# Minibinder design against arginine--tRNA ligase from Vibrio ishigakensis

Target sequence: MNIRTLLIDKAIAAMTAAGLPADTNPAVTQSTRPQFGDYQINGAMGAAKKMKSNPRELAQKIIDNLDVSDIAEKTEIAGPGFINIHLKPEFLAQSVKAANSDAKLAVDSTHSHKPWWWITHHQTLLKKCT

Starting binder: PSPAEQRAINQRIIRIILVPLERLDDALERLEAKYDRFMERKDRPERNGEATPEMRARNERIIQIFYGPFEIIASMREILWDRIDELEQ

Backbone model:
Amino acid sequence: MNIRTLLIDKAIAAMTAAGLPADTNPAVTQSTRPQFGDYQINGAMGAAKKMKSNPRELAQKIIDNLDVSDIAEKTEIAGPGFINIHLKPEFLAQSVKAANSDAKLAVDSTHSHKPWWWITHHQTLLKKCT
Amino acid sequence: PSPAEQRAINQRIIRIILVPLERLDDALERLEAKYDRFMERKDRPERNGEATPEMRARNERIIQIFYGPFEIIASMREILWDRIDELEQ
């Protein structure tokens, strides 16, 4: 499971529920800094510009409709309306286990390693588990 | 190239892409720090009832100036993560 794709789907649903235009880009990205969380939802600024609204208020409406309580331990608004997603350590650990199993099955006859960008992203998991 | 060779090539390209992503995260951190300092300075008079209409108008213009760099950084980060996702397919 690609976590970024999962969060894109959840963000689109939250944006629709918050009344944002159907073509709103959720602009989900990963983060390399712990203070940004594991992922960010950044689409509130663009939407607020089009709607001539306050981007932090739109970000709050998005969070209010964002169904991530099973995977995120914390969501917060940062800067002009970025939404930081701090994933639960157990969810990250489960995702790491699933990726390791898939890598072994997919390349049982070749040299295979988890992508190093994936490893960099999950360094937060190692810190949280210790 | 074989599928395994193509995956190895893609991993090397991803390592190259992560370099500018780290620089973008550094820039975002510095920009958020500047924005937070400005917002605290702006918010204090507003909480105390000391903010005049002129102060509010000036502060709004400054906030609008901050949005440009934030939008650029967010857009570039999204483009590069989209490219990484494509390389992982």

All structures and effects on binding described here were computed, and none has been tested experimentally.

## The target's R33 loop and R4 region

The first candidate, R7H/E22R/E29L, improved predicted binding and became the baseline. The binder's E22 and E29 had both formed salt bridges with the target's R33. Now L29 packed against target R33, Q35 and F36, while R22 lay against T32 and R33 despite the neighbouring positive charge. Position 7 made no lasting contact either way. Nonpolar packing may have outweighed the lost ion pairs, although no mutation was isolated.

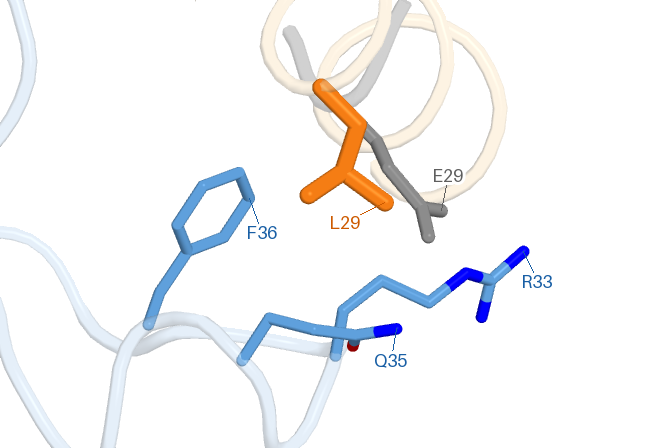
E29L beside target R33, Q35 and F36, with the old side chain gray, the new one orange and target residues blue. Here and below, any dashes link polar atoms that lie close in one sampled model; the description keeps to bonds found in a majority of the models.

E78D/D85L was predicted to impair binding severely. Binder E78 had hydrogen-bonded to target N25 and rested on A27, whereas the shorter aspartate only grazed T29. Leucine at 85 gave up the salt bridge to target R4, and the binder shifted. Reach and charge both plausibly mattered here.

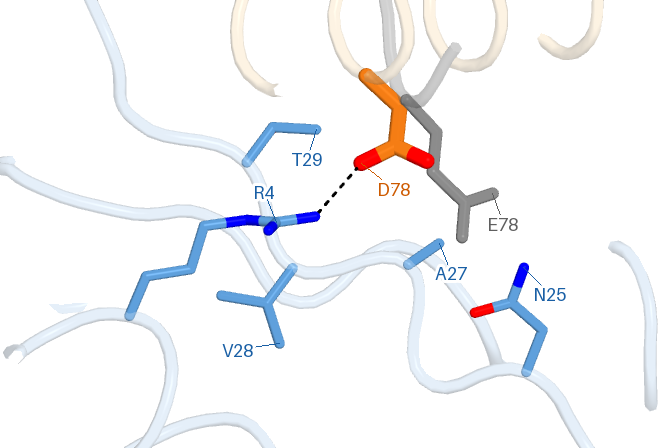
E78D near target N25, A27 and T29.

Q11E/L29I/E32R greatly underperformed in silico, yielding no reliable binding arrangement. Binder Q11 had only brushed the target, but L29 had packed on R33, Q35 and F36, and E32 against G79. Isoleucine's branching or arginine's size and charge could have disturbed that fit.

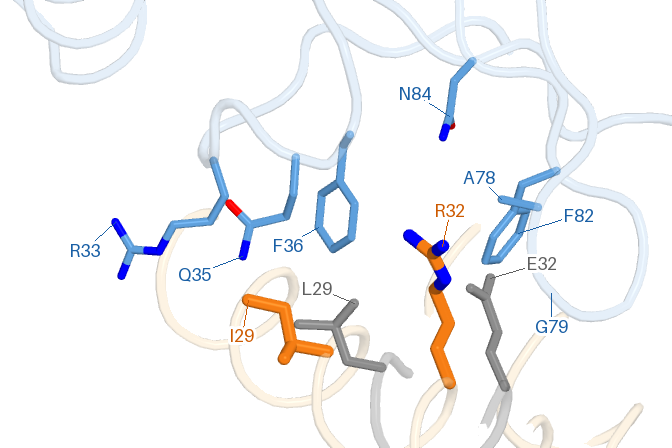
L29I and E32R with target R33, Q35, F36 and G79.

## Along the binder's second helix

With Q11I/E71Y/W81Y, the modelled interaction became much weaker. Binder Y71 touched target M45 and K49 but could not keep glutamate's salt bridge to K49. Y81 retained the hydrogen bond to the target's Q30 backbone, while losing tryptophan's packing on Q30 and the backbone bond to R4. I11 found no stable partner. Lost charge pairing and a smaller ring were both plausible costs.

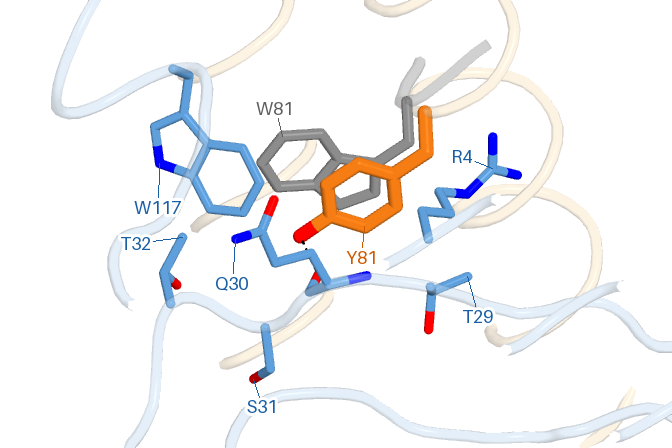
W81Y among target R4, T29, Q30 and W117.

L29H/Y67V/E78W also sharply reduced predicted binding. Of binder L29's partners, histidine kept only F36. V67 touched target M45 and K49 but left P55 and P80. W78 spread across target R4, I8 and N25 through V28, without the N25 hydrogen bond, and the binder moved. Covering more surface at that position did not rescue the combination.

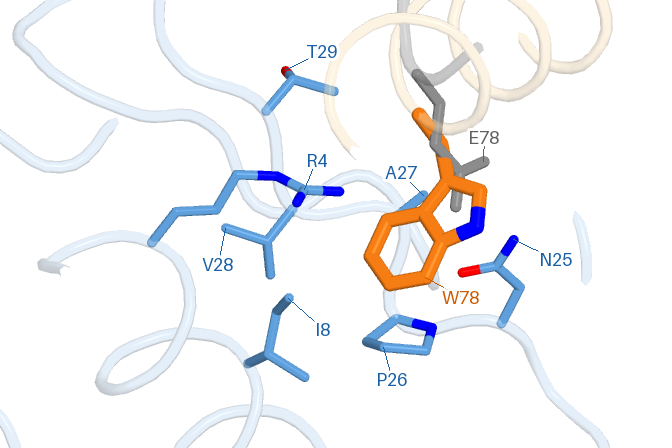
E78W against target R4, I8 and N25 through V28.

I84V/D85E left predicted binding essentially unchanged, so the baseline stayed. Binder V84 still packed on target W117, and E85 kept the R4 salt bridge while adding a hydrogen bond to N2. These conservative mutations seemed to preserve what each position supplied.

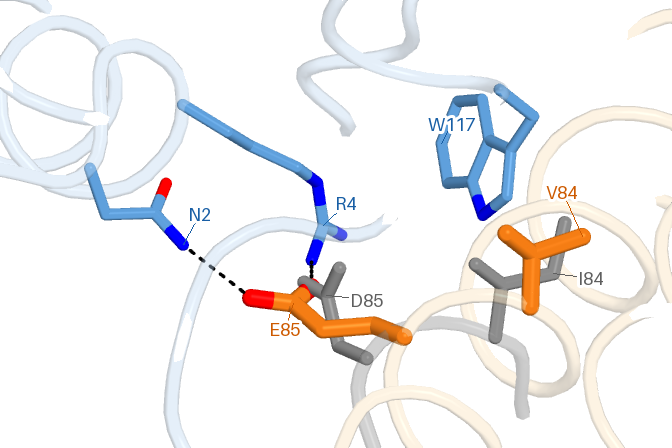
D85E and I84V with target N2, R4 and W117.

F70Y/E78Q/E88F was expected to hurt considerably. Binder Y70 kept phenylalanine's contacts with target M45, P80 and F82 and added G79. Q78 lost the N25 hydrogen bond, and F88 packed on target K114, P115 and W117 without glutamate's bond to W117. Binder E71 also lost its salt bridge to K49. The extra packing apparently could not replace these polar interactions.

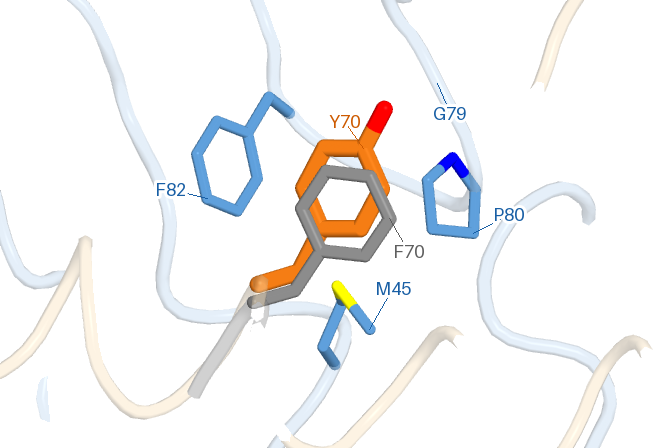
F70Y beside target M45, G79, P80 and F82.

## Polar contacts around the target's N25 to N42 stretch

R22E/D25Q/E78Q fared far worse in silico, and no dependable complex emerged. Position 22 merely regained its starting residue, which made the other mutations likelier causes. Binder D25 had hydrogen-bonded to target T32, including its backbone, and E78 to N25. Neutral glutamines may have been poorer acceptors at these sites.

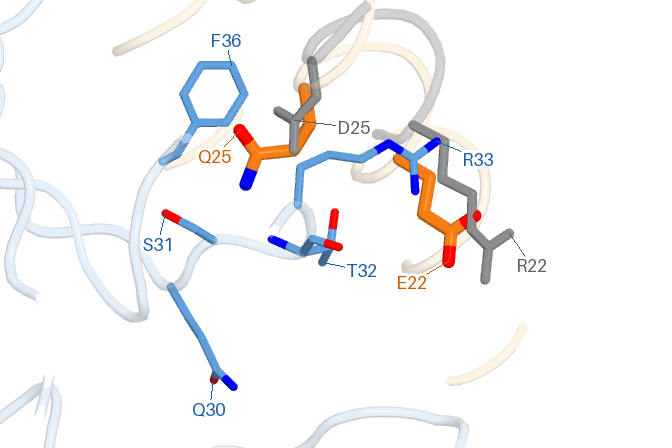
D25Q and R22E near target T32, R33 and F36.

E32T/D85W made no appreciable difference to predicted binding and was not retained. Binder T32 scarcely reached target G79, where glutamate had packed. In a shifted complex, W85 exchanged the R4 salt bridge for packing on target R4, T29 and Q30 and a hydrogen bond to Q30. Position 85 therefore did not strictly need a charge, perhaps because tryptophan supplied other contacts.

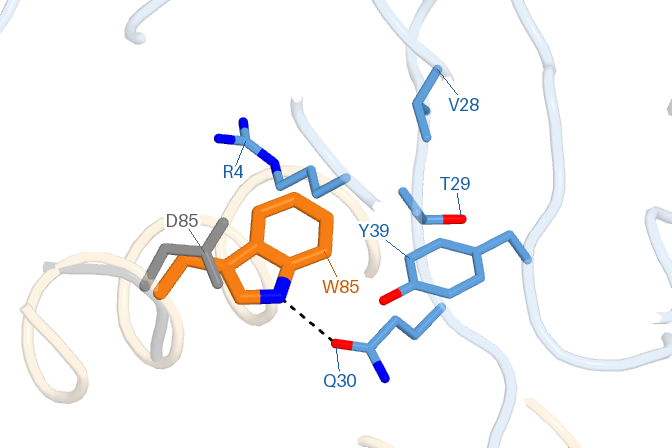
D85W with target R4, T29 and Q30, the old binder superimposed on the new pose.

Q11S/A74S performed about as well as the baseline in silico and was also set aside. Binder S11 lost glutamine's glancing contacts with target P115 through W117. S74 traded alanine's packing on target F82 for a hydrogen bond to N42 as the binder shifted, possibly an even exchange.

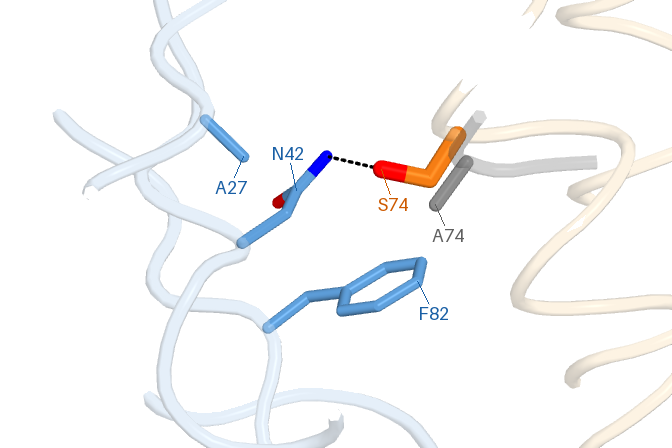
A74S near target A27, N42 and F82.

## The W117 patch, Q40 and the aromatic surface

R15A/I84L/E88Q reduced predicted binding. Binder L84 lost isoleucine's packing on target W117, and Q88 only skimmed W117, where glutamate had packed and formed a hydrogen bond. Position 15 had little contact before or after. Loosening around W117 was the likeliest explanation.

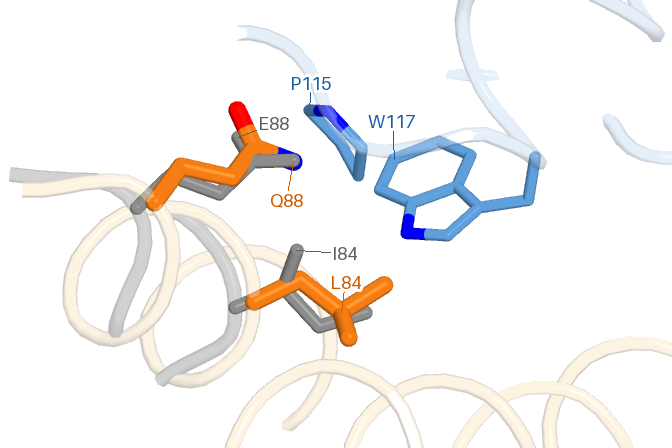
E88Q and I84L beside target P115 and W117.

R77L/D82E was predicted to impair binding heavily and gave no credible binding mode. Leucine could not replace binder R77's hydrogen bond to target Q40. E82 kept the charge that had paired D82 with target R4, though on a longer side chain, so losing the arginine seemed the more disruptive change.

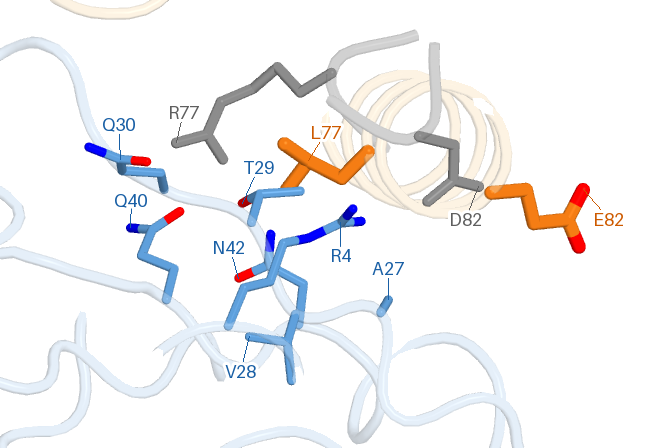
R77L and D82E with target R4, T29 and Q40, the variant superimposed on the earlier design's pose.

L28E/F70I/I84W made the modelled interaction far weaker, leaving the binder's placement uncertain. Binder L28 had packed on target F36 and F82, F70 on M45, P80 and F82, and I84 on W117. A charge against the phenylalanines was probably costly, but the lost ring at 70 and added bulk at 84 may also have contributed.

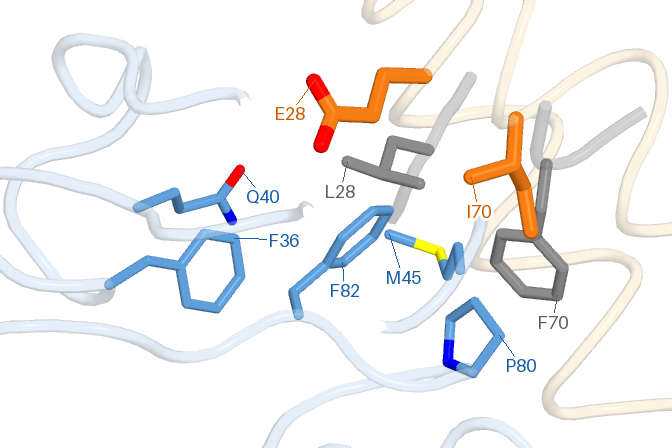
F70I and L28E with target F36, M45, P80 and F82.

## Charge pairs at the target's K49, R33 and R4

Predicted binding fell steeply with E71R/E88I. Binder R71 hydrogen-bonded to the target's M45 backbone but put a positive charge beside K49, formerly a salt-bridge partner. I88 lost glutamate's contacts with target P115 and W117, and the binder shifted. Either loss could have driven the decline.

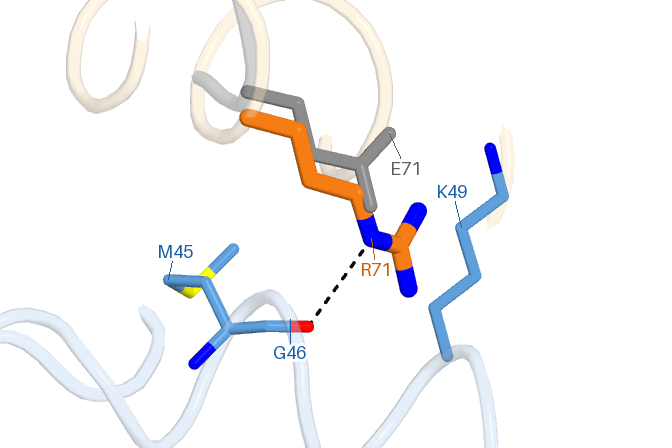
E71R near target M45, G46 and K49.

D26G/R77Q/D82A was expected to hurt badly, and no trustworthy complex was obtained. The mutations removed the charges that had paired binder D26 with target R33 and D82 with R4, and shortened the side chain that had reached Q40. Glycine might also have destabilized the first helix.

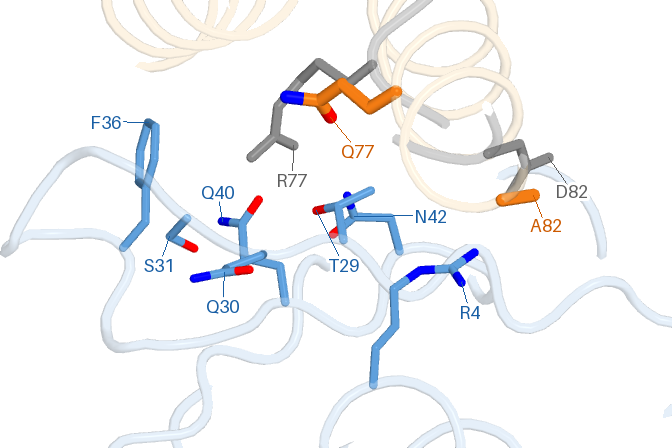
R77Q and D82A with target R4, Q40 and N42.

## The target's T32, P80 and neighbouring residues

D25G/Y67L strongly underperformed in silico. Binder G25 lost aspartate's hydrogen bonds to target T32 and made only faint contact there. L67 kept target P80 but lost M45 and P55, and the binder moved. Both helices had given up contacts, so the cost could not be assigned to one.

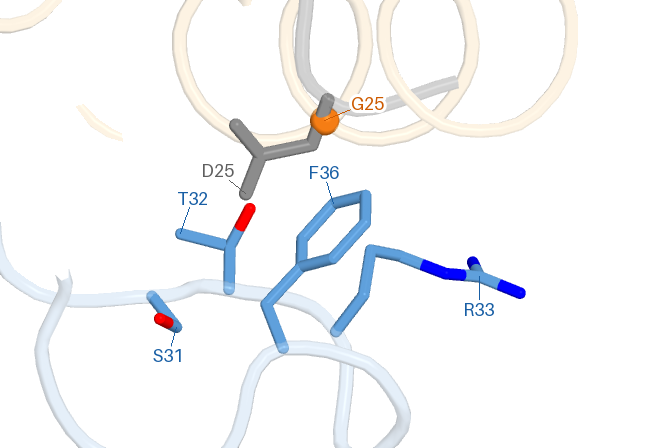
D25G beside target T32, R33 and F36.

Y67P/D82N/I84L greatly reduced predicted binding, with no convincing placement of the binder. Proline replaced the tyrosine that had packed on target M45, P55 and P80, and probably strained the second helix. N82 lacked the charge to pair with target R4, and L84 had already lost touch with W117 in an earlier candidate.

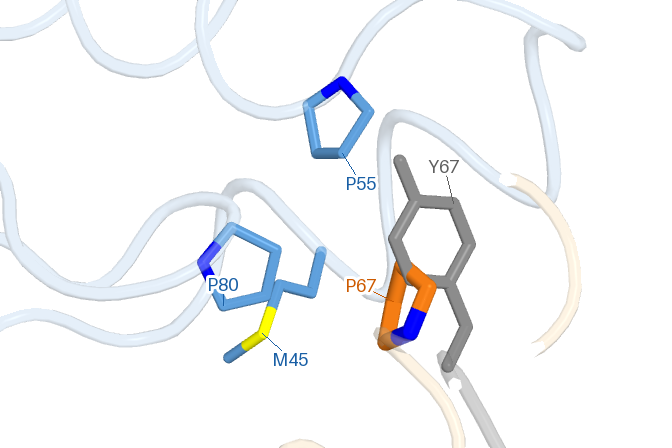
Y67P near target M45, P55 and P80.

I14A/Y35H/F70L gave a much weaker modelled interaction. Binder A14 lost isoleucine's packing on target W117, but H35 still touched G79 and P80, and L70 still touched M45, P80 and F82. The contacts did not readily explain so large a drop, though the smaller side chains may have fitted less snugly.

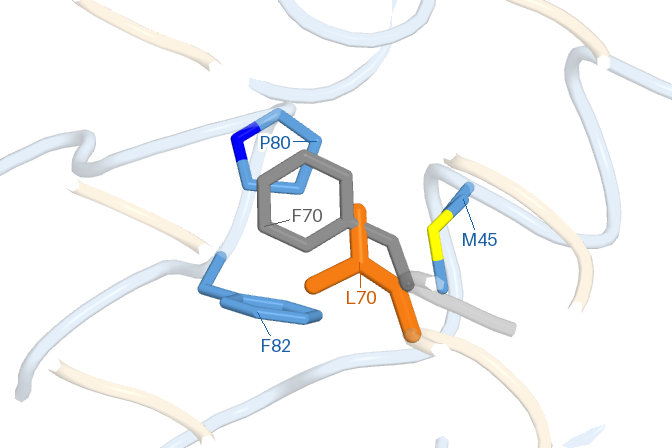
F70L against target M45, P80 and F82.

L18K/A74N was predicted to improve binding and became the new baseline. Binder K18 gave up leucine's packing on target W117. N74 left target F82 to both hydrogen-bond with and pack against N42, where serine had supplied only the bond. Binder E32 gained contacts with target A78 and the G79 backbone, while Y67 left P55 and P80. The amide's fit to N42 was a plausible source of the gain, but it was not tested alone.

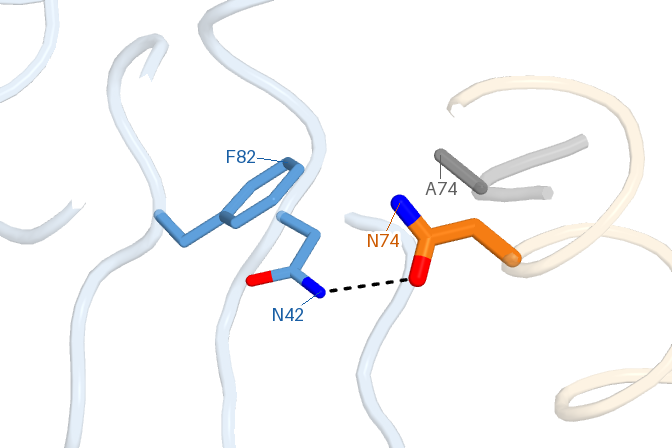
A74N beside target N42 and F82.

## What the target favored

The best design carried R7H/L18K/E22R/E29L/A74N. It far outperformed the starting binder in silico, and its interface was predicted with confidence.

Final binder: PSPAEQHAINQRIIRIIKVPLRRLDDALLRLEAKYDRFMERKDRPERNGEATPEMRARNERIIQIFYGPFEIINSMREILWDRIDELEQ

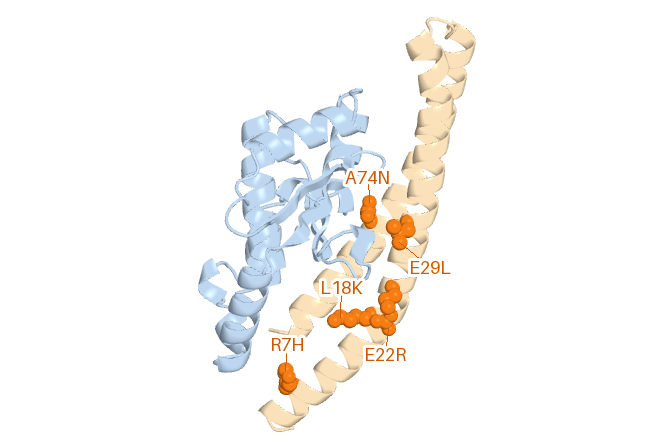
The final complex, with the target pale blue, the binder pale orange and side chains that differ from the start as orange spheres.

The predictions favored nonpolar and aromatic packing on the target's F36, M45, P80 and F82, supplied by binder L28, L29, Y35, Y67 and F70. Around it, they favored polar side chains of suitable reach, with binder D25 meeting target T32, N74 meeting N42, R77 meeting T29 and Q40, and E78 meeting N25. Binder W81 covered target T29 and Q30. Acidic binder residues at 26, 71 and 82 paired with target R33, K49 and R4, respectively.

Binder position 85 tolerated aspartate, glutamate or tryptophan, and not every salt bridge to target R33 was needed. The target's W117 patch was ambiguous, since loosening it accompanied several declines but the final design had no firm contact there.

The predictions argued against replacing binder D25, E71, R77, E78 or F70, putting charge at 28, or introducing glycine or proline into the helices. Because every candidate combined mutations, these preferences remain inferences about individual positions.